The binder covered a patch of strands and connecting loops on a YxeA family protein from Peptostreptococcaceae, a surface that mixed aromatic and charged side chains with exposed backbone. All structures and binding effects described here were computed, not measured in a laboratory.

The target, possibly one domain of the full protein: MRTSIRTDKYFVKIEQDGVIENNKEKNPWIYKYETTAYNKKGKSIKVSFYADKNLKKGAYICVHVGGTGEKKDIYGVDSFEEVNINDVPKLAKEELDMK

The starting design, a 74-residue minibinder with an opening loop and three helices: SANGSSPDAITQNFISNMRNKIKDRLKDGSPAVRRRLIRELRRLRRRLLRVAKTPAQRREARRSYRRLLRRIRQ

Predicted complex (target, then binder):
């Protein structure tokens, strides 16, 4: 069976603590992040994602976002991984390092 | 370092994203909105079962589907 989900890469910089979103499901993925993400062309979207721990401030994260062909106020993240700053595309890094 | 690429991380992000969508969209609880949410939830169940690598992960996917379906129907 072939892969049916297409995602696009966007990049975020962690600058705030995750907001603890308590729920009755008793799982460790309770740290919610809502932030602006940039792709390699410098295009921005707002994303939300959940981590199982508070992520280190200053970390660069690659987020994999599905459904970006549909306009949304905020996009859910399918998966993410921390990346080295040297792996962040130049235009995204310029936007992320802007205050 | 953060690891959001494991089956558990992907599953929980899918579930949390859908839960938030349900909460937001049920502010208009019309039958049409509920039918659309149920279609999306069935697609989510298929994605979760593709990601699951263990029987426990498959059980969690099915439980999460049932919980979210109840929220849509309430």
């Amino acid at each position: 069976m072939r892969t049916s989900i297409r995602t696009d890469k966007y990049f975020v910089k962690i600058e705030q603590d995750g907001v603890i979103e308590n729920n009755k499901e008793k799982n460790p993925w309770i740290y919610k992040y809502e932030t602006t993400a940039y792709n390699k062309k410098g295009k921005s979207i707002k994303v939300s994602f959940y981590a199982d721990k508070n992520l280190k401030k200053g970390a660069y994260i690659c987020v994999h976002v599905g459904g970006t062909g549909e306009k949304k106020d905020i996009y859910g993240v399918d998966s993410f991984e921390e990346v080295n700053i040297n792996d962040v595309p130049k235009l995204a890094k310029e936007e992320l390092d802007m205050k | 370092s953060a690891n959001g690429s494991s089956p558990d991380a992907i599953t929980q992000n899918f579930i949390s994203n859908m839960r938030n969508k349900i909460k937001d969209r049920l502010k208009d609880g019309s039958p049409a909105v509920r039918r659309r949410l149920i279609r999306e939830l069935r697609r989510l169940r298929r994605r979760l079962l593709r990601v699951a690598k263990t029987p426990a992960q498959r059980r969690e996917a099915r439980r999460s589907y049932r919980r979210l379906l109840r929220r849509i129907r309430q």

Round one put valine in place of Ile10 and tyrosine in place of Phe14. These first-helix residues had rested against the target's Ser79 and Asp78, respectively. The pair was predicted to destabilize the complex. No reliable pose emerged, and either the shorter side chain or the added hydroxyl could have been responsible.

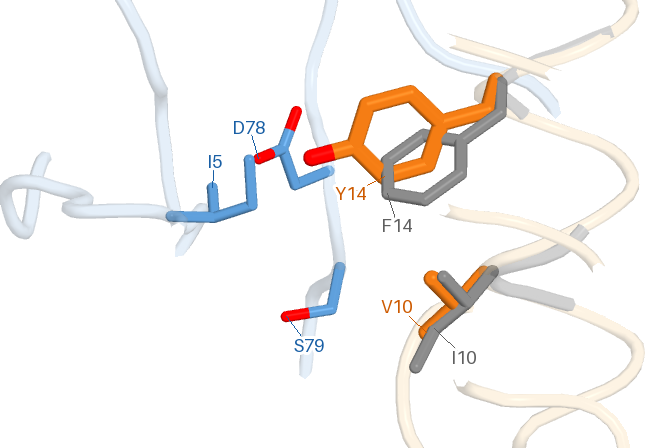
Valine for Ile10 and tyrosine for Phe14, overlaid on the earlier pose near target Ile5, Asp78 and Ser79, with old side chains gray, new ones orange and target residues blue. Only one of the repeated predictions is pictured each time, with dashes for its possible hydrogen bonds; the description keeps to bonds found in a majority of the models.

Round two tried valine in place of Ala2 and histidine in place of Ser16. Loop residue Ala2 had touched the target's Phe80 and made a backbone hydrogen bond to Glu82, while Ser16, on the first helix, lay against Tyr50. The prediction was a less stable complex. Its pose was uncertain, leaving the cause open.

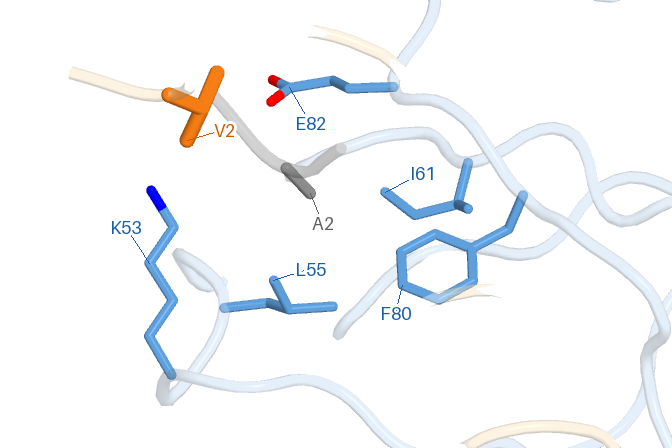
Valine for Ala2, overlaid on the earlier pose near target Lys53, Phe80 and Glu82.

Next came glutamate in place of Gly4, whose backbone had hydrogen-bonded with that of the target's Phe80, and alanine in place of Ser16, the residue against Tyr50. Together they were predicted to destabilize the complex. There was no dependable pose, though repulsion from the target's nearby Glu81 and Glu82 was plausible.

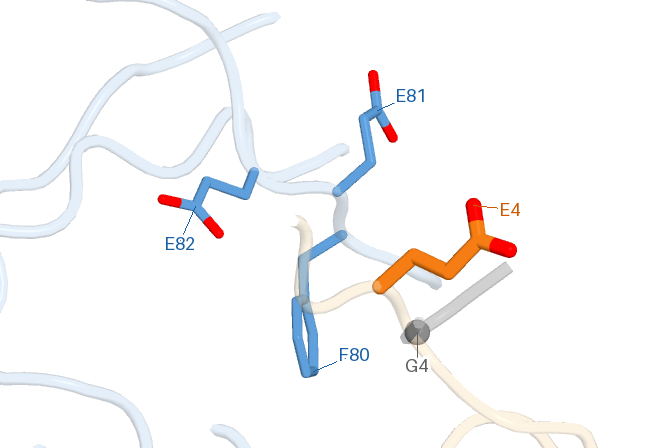
Glutamate for Gly4, with target Phe80, Glu81 and Glu82.

Round four placed histidine in place of Asn3, which had only grazed the target's Phe80, and leucine in place of Gly4, Phe80's backbone partner. Predicted stability fell. The binder could not be placed with confidence; perhaps the loop had little room for leucine.

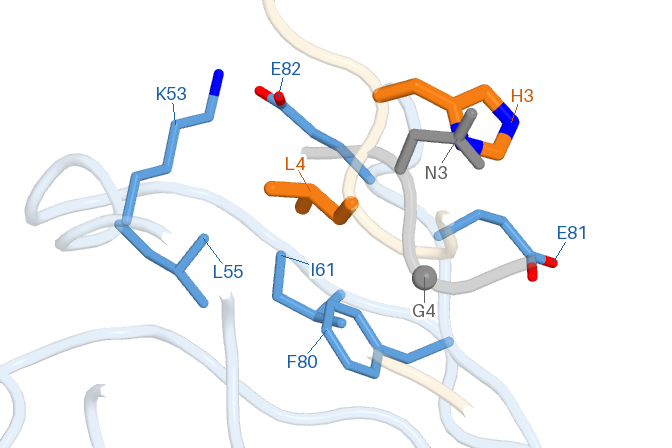
Histidine for Asn3 and leucine for Gly4, with target Lys53, Phe80 and Glu82.

Round five tested leucine in place of Asn13, a first-helix residue hydrogen-bonded to the backbone of the target's Tyr50. This substitution was predicted to destabilize the complex. The pose was unresolved, but leucine's side chain cannot form hydrogen bonds, so it probably left that backbone without a partner.

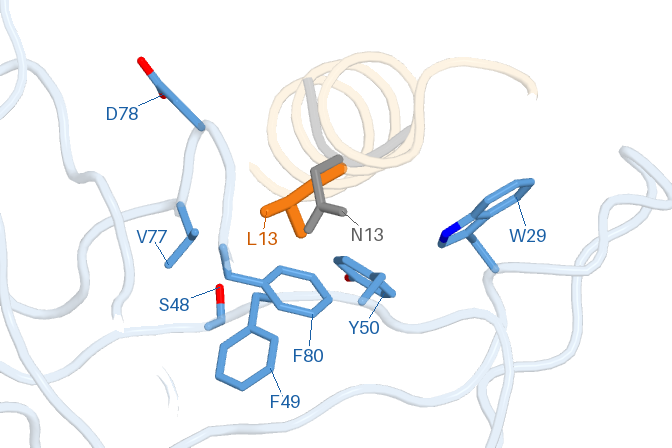
Leucine for Asn13, overlaid on the earlier pose near target Phe49, Tyr50 and Val77.

In round six, the binder received leucine in place of Phe14, which had packed against the target's Asp78. Predicted stability was essentially unchanged, and the starting design remained the current lead. Leucine kept that contact while the pose shifted. The binder gained contacts with the target's Phe80, Asp52 and Tyr50 but lost others, including Gly4's backbone bond, in what may have been an even trade.

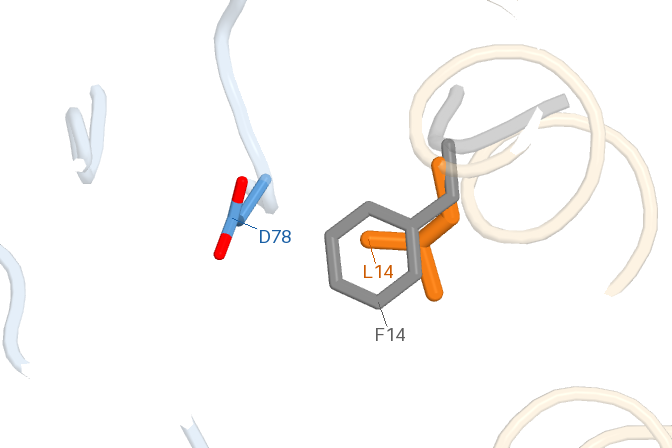
Leucine for Phe14, with target Asp78.

Round seven combined phenylalanine in place of Gly4 with leucine in place of Phe14, at the contacts with the target's Phe80 and Asp78. The complex was predicted to be less stable. No trustworthy pose was found. Since leucine alone had been neutral, the bulky ring in the loop was the likelier cause.

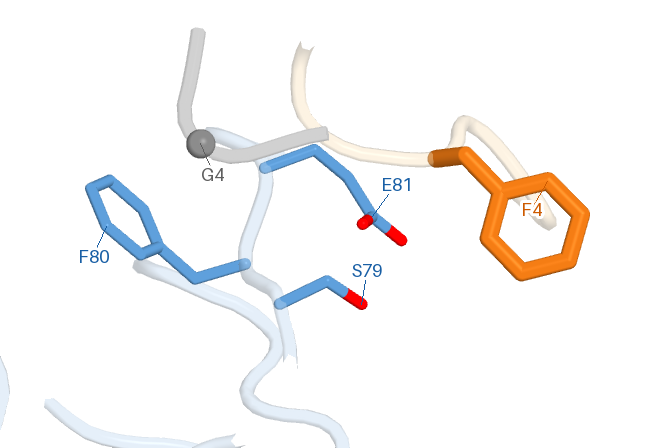
Phenylalanine for Gly4, overlaid on the earlier pose near target Ser79, Phe80 and Glu81.

Round eight brought glutamine in place of Asn17 and lysine in place of Arg71. On the first helix, Asn17 had touched the target's Gly76 and hydrogen-bonded to the Val77 backbone; Arg71, on the third, had no lasting contact. The model predicted destabilization. The pose was in doubt, but glutamine's extra carbon may have pushed its amide out of position.

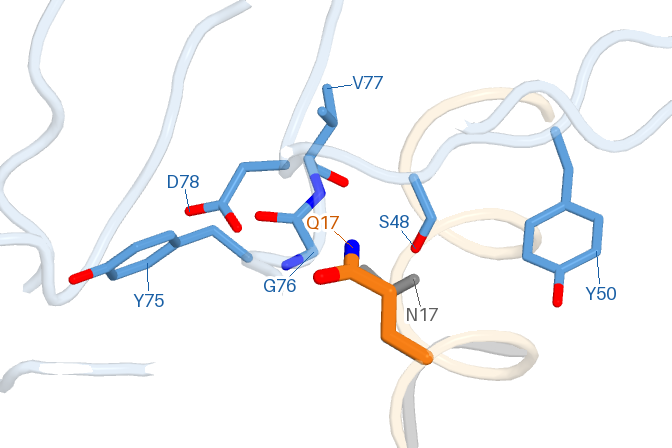
Glutamine for Asn17, overlaid on the earlier pose near target Gly76, Val77 and Asp78.

Round nine used isoleucine in place of Arg47, which had reached from the second helix to touch the target's Ile5 and form a salt bridge with Asp78. This was predicted to destabilize the complex. Although no clear pose emerged, losing the charge pair was a likely reason.

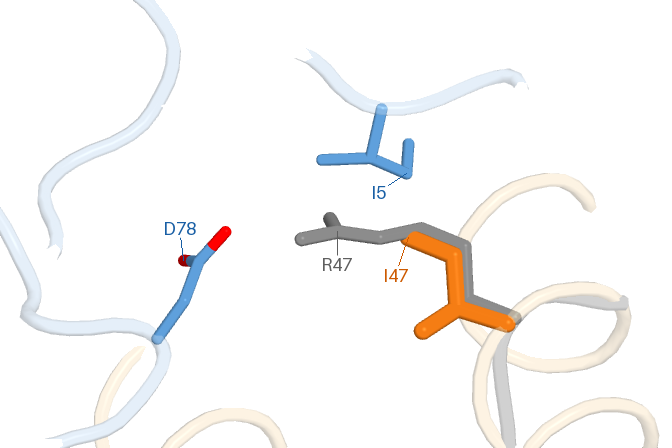
Isoleucine for Arg47, overlaid on the earlier pose near target Ile5 and Asp78.

Round ten paired aspartate in place of Gly4, the backbone partner of the target's Phe80, with tyrosine in place of Asn20, a first-helix residue that had brushed Lys32 and Tyr50. Computed stability dropped. With the pose unsettled, neither the added negative charge nor the large ring could be singled out.

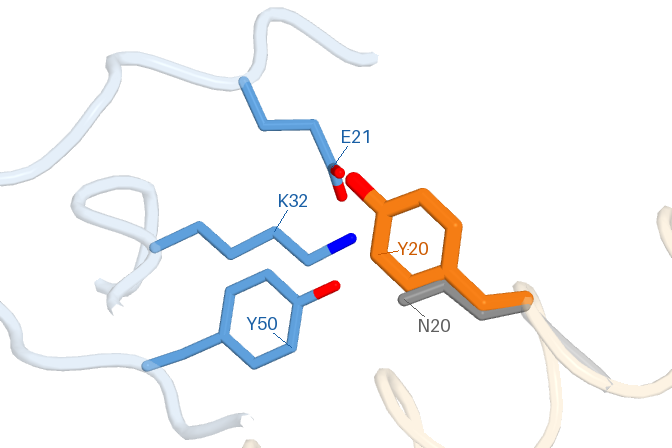
Tyrosine for Asn20, overlaid on the earlier pose near target Glu21, Lys32 and Tyr50.

Round eleven introduced serine in place of Gly4, again opposite the target's Phe80, and tyrosine in place of Gln12. On the first helix, Gln12 had hydrogen-bonded to the target's Asn27 and packed against it and Trp29. The pair was predicted to stabilize the complex greatly and became the current lead.

In a shifted pose, Ser4 touched the target's Glu81 and hydrogen-bonded to the Glu82 backbone, while Tyr12 lay against Ile30 and Tyr50. The binder's Ser1 and Asn3 gained hydrogen bonds to Glu82, and Asn3 another to the Lys56 backbone. Contacts with the target's Lys53, Trp29 and Glu25 were lost. A better anchored loop and a ring covering nonpolar surface could both have helped, but neither substitution was tested alone.

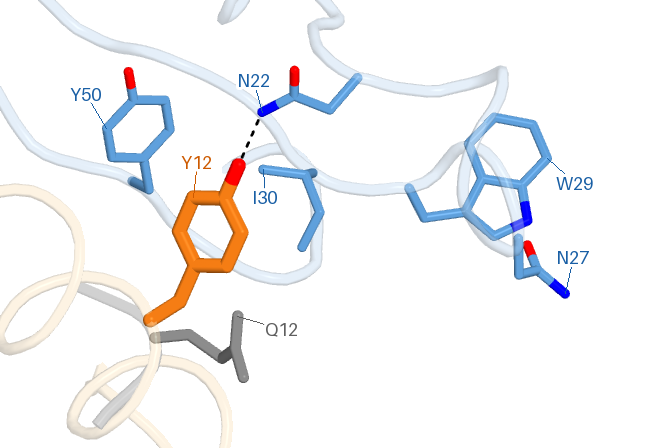
Tyrosine for Gln12, with target Asn27, Trp29, Ile30 and Tyr50.

Round twelve gave the current lead lysine in place of Ile10, which had rested on the target's Ser79, and threonine in place of Tyr12, which had covered Ile30 and Tyr50. A large destabilization was predicted. No convincing pose remained, and both substitutions may have sacrificed nonpolar packing.

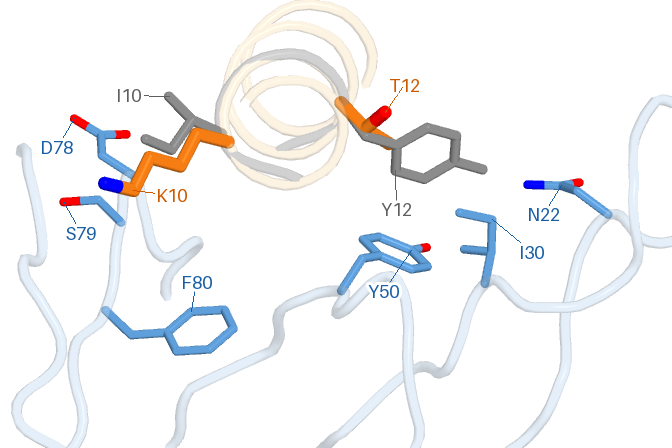
Lysine for Ile10 and threonine for Tyr12, overlaid on the earlier pose near target Ile30, Tyr50 and Ser79.

Round thirteen returned to leucine in place of Phe14, still against the target's Asp78, now alongside Ser4 and Tyr12. It was predicted to stabilize the complex, and this variant became the current lead. Leucine touched the same residue, so the contacts did not explain the gain. The smaller side chain may have suited the shifted pose better.

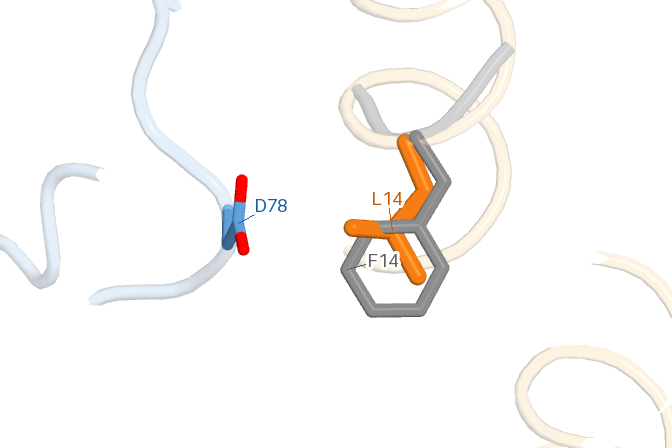
Leucine for Phe14, with target Asp78.

Round fourteen tried leucine in place of Asp8, which had sat near the like-charged target Asp52, and phenylalanine in place of Met18, which had no steady contact. These first-helix substitutions left predicted stability about level and were not kept. Leu8 packed against Asp52, while Phe18 found no partner, suggesting that the repulsion had cost little.

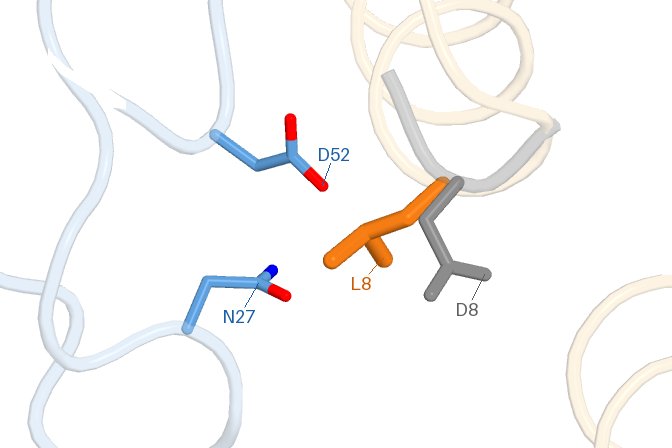
Leucine for Asp8, with target Asn27 and Asp52.

Round fifteen set methionine in place of Ser16, against the target's Tyr50, and isoleucine in place of Val33, a second-helix residue without a stable contact. The prediction hardly moved, so the current lead stood. Met16 still lay against Tyr50 and Ile33 made no regular contact, so the added bulk apparently brought little.

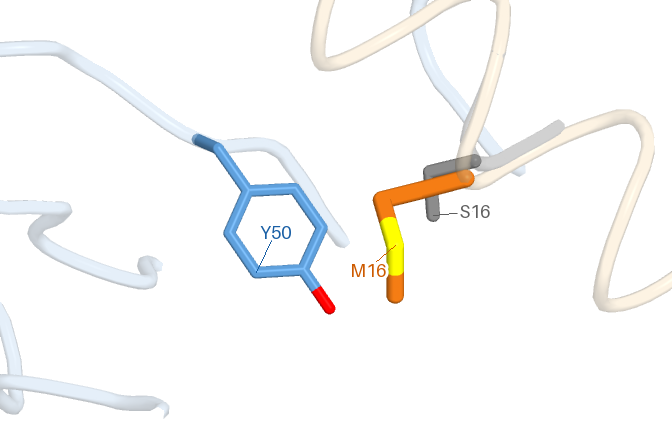
Methionine for Ser16, with target Tyr50.

Round sixteen put leucine in place of Ala2, which now only skimmed the target's Lys53 and Leu55. It was predicted neither to stabilize nor to destabilize the complex appreciably, and was dropped. Leu2 made a backbone hydrogen bond to Lys53, which seemingly added little.

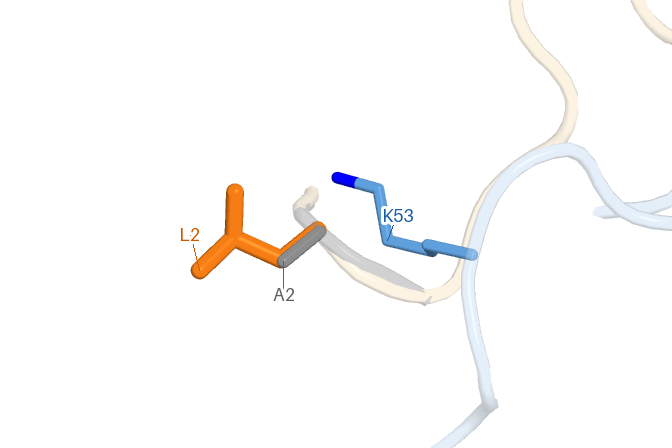
Leucine for Ala2, with target Lys53.

The best design came from round thirteen and carried Ser4, Tyr12 and Leu14. It had a confidently modelled interface and was predicted to form a far more stable complex than the starting design.

Its sequence: SANSSSPDAITYNLISNMRNKIKDRLKDGSPAVRRRLIRELRRLRRRLLRVAKTPAQRREARRSYRRLLRRIRQ

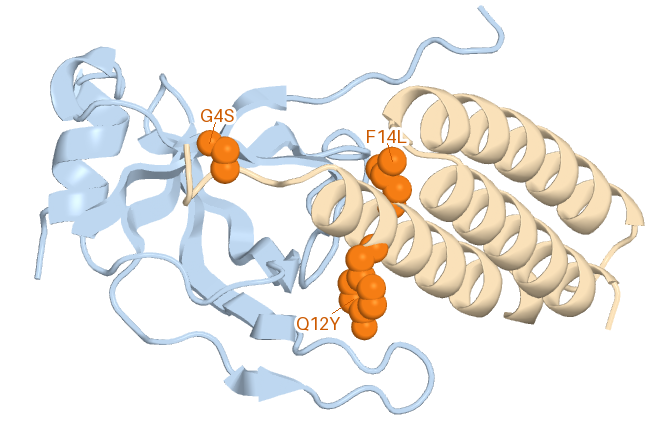
The whole final complex, with the target pale blue, the binder pale orange and the substituted side chains as orange spheres.

Overall, the predictions favored a binder that combined hydrogen bonds to the target's backbone with well-fitted nonpolar packing. In the loop, that meant small polar residues, with Ser4 bonding to the target's Glu82 and Ser5 to Phe80. On the first helix, it meant short amides, Asn13 and Asn17, facing the backbone of the target's Tyr50 and Val77. Beside them, the preferred combination had aromatic Tyr12 against Ile30 and Tyr50, Ile10 against Ser79, and medium-sized Leu14 against Asp78. The second helix supplied Arg47's positive charge to that same aspartate.

The clearest things to avoid were nonpolar replacements for the binder's Asn13 and Arg47. Bulky or acidic residues at position 4, a longer amide at 17, valine or lysine at 10 and threonine at 12 were also disfavored, though only tested in pairs. Larger nonpolar side chains at binder positions 2, 8 and 16 offered no predicted gain.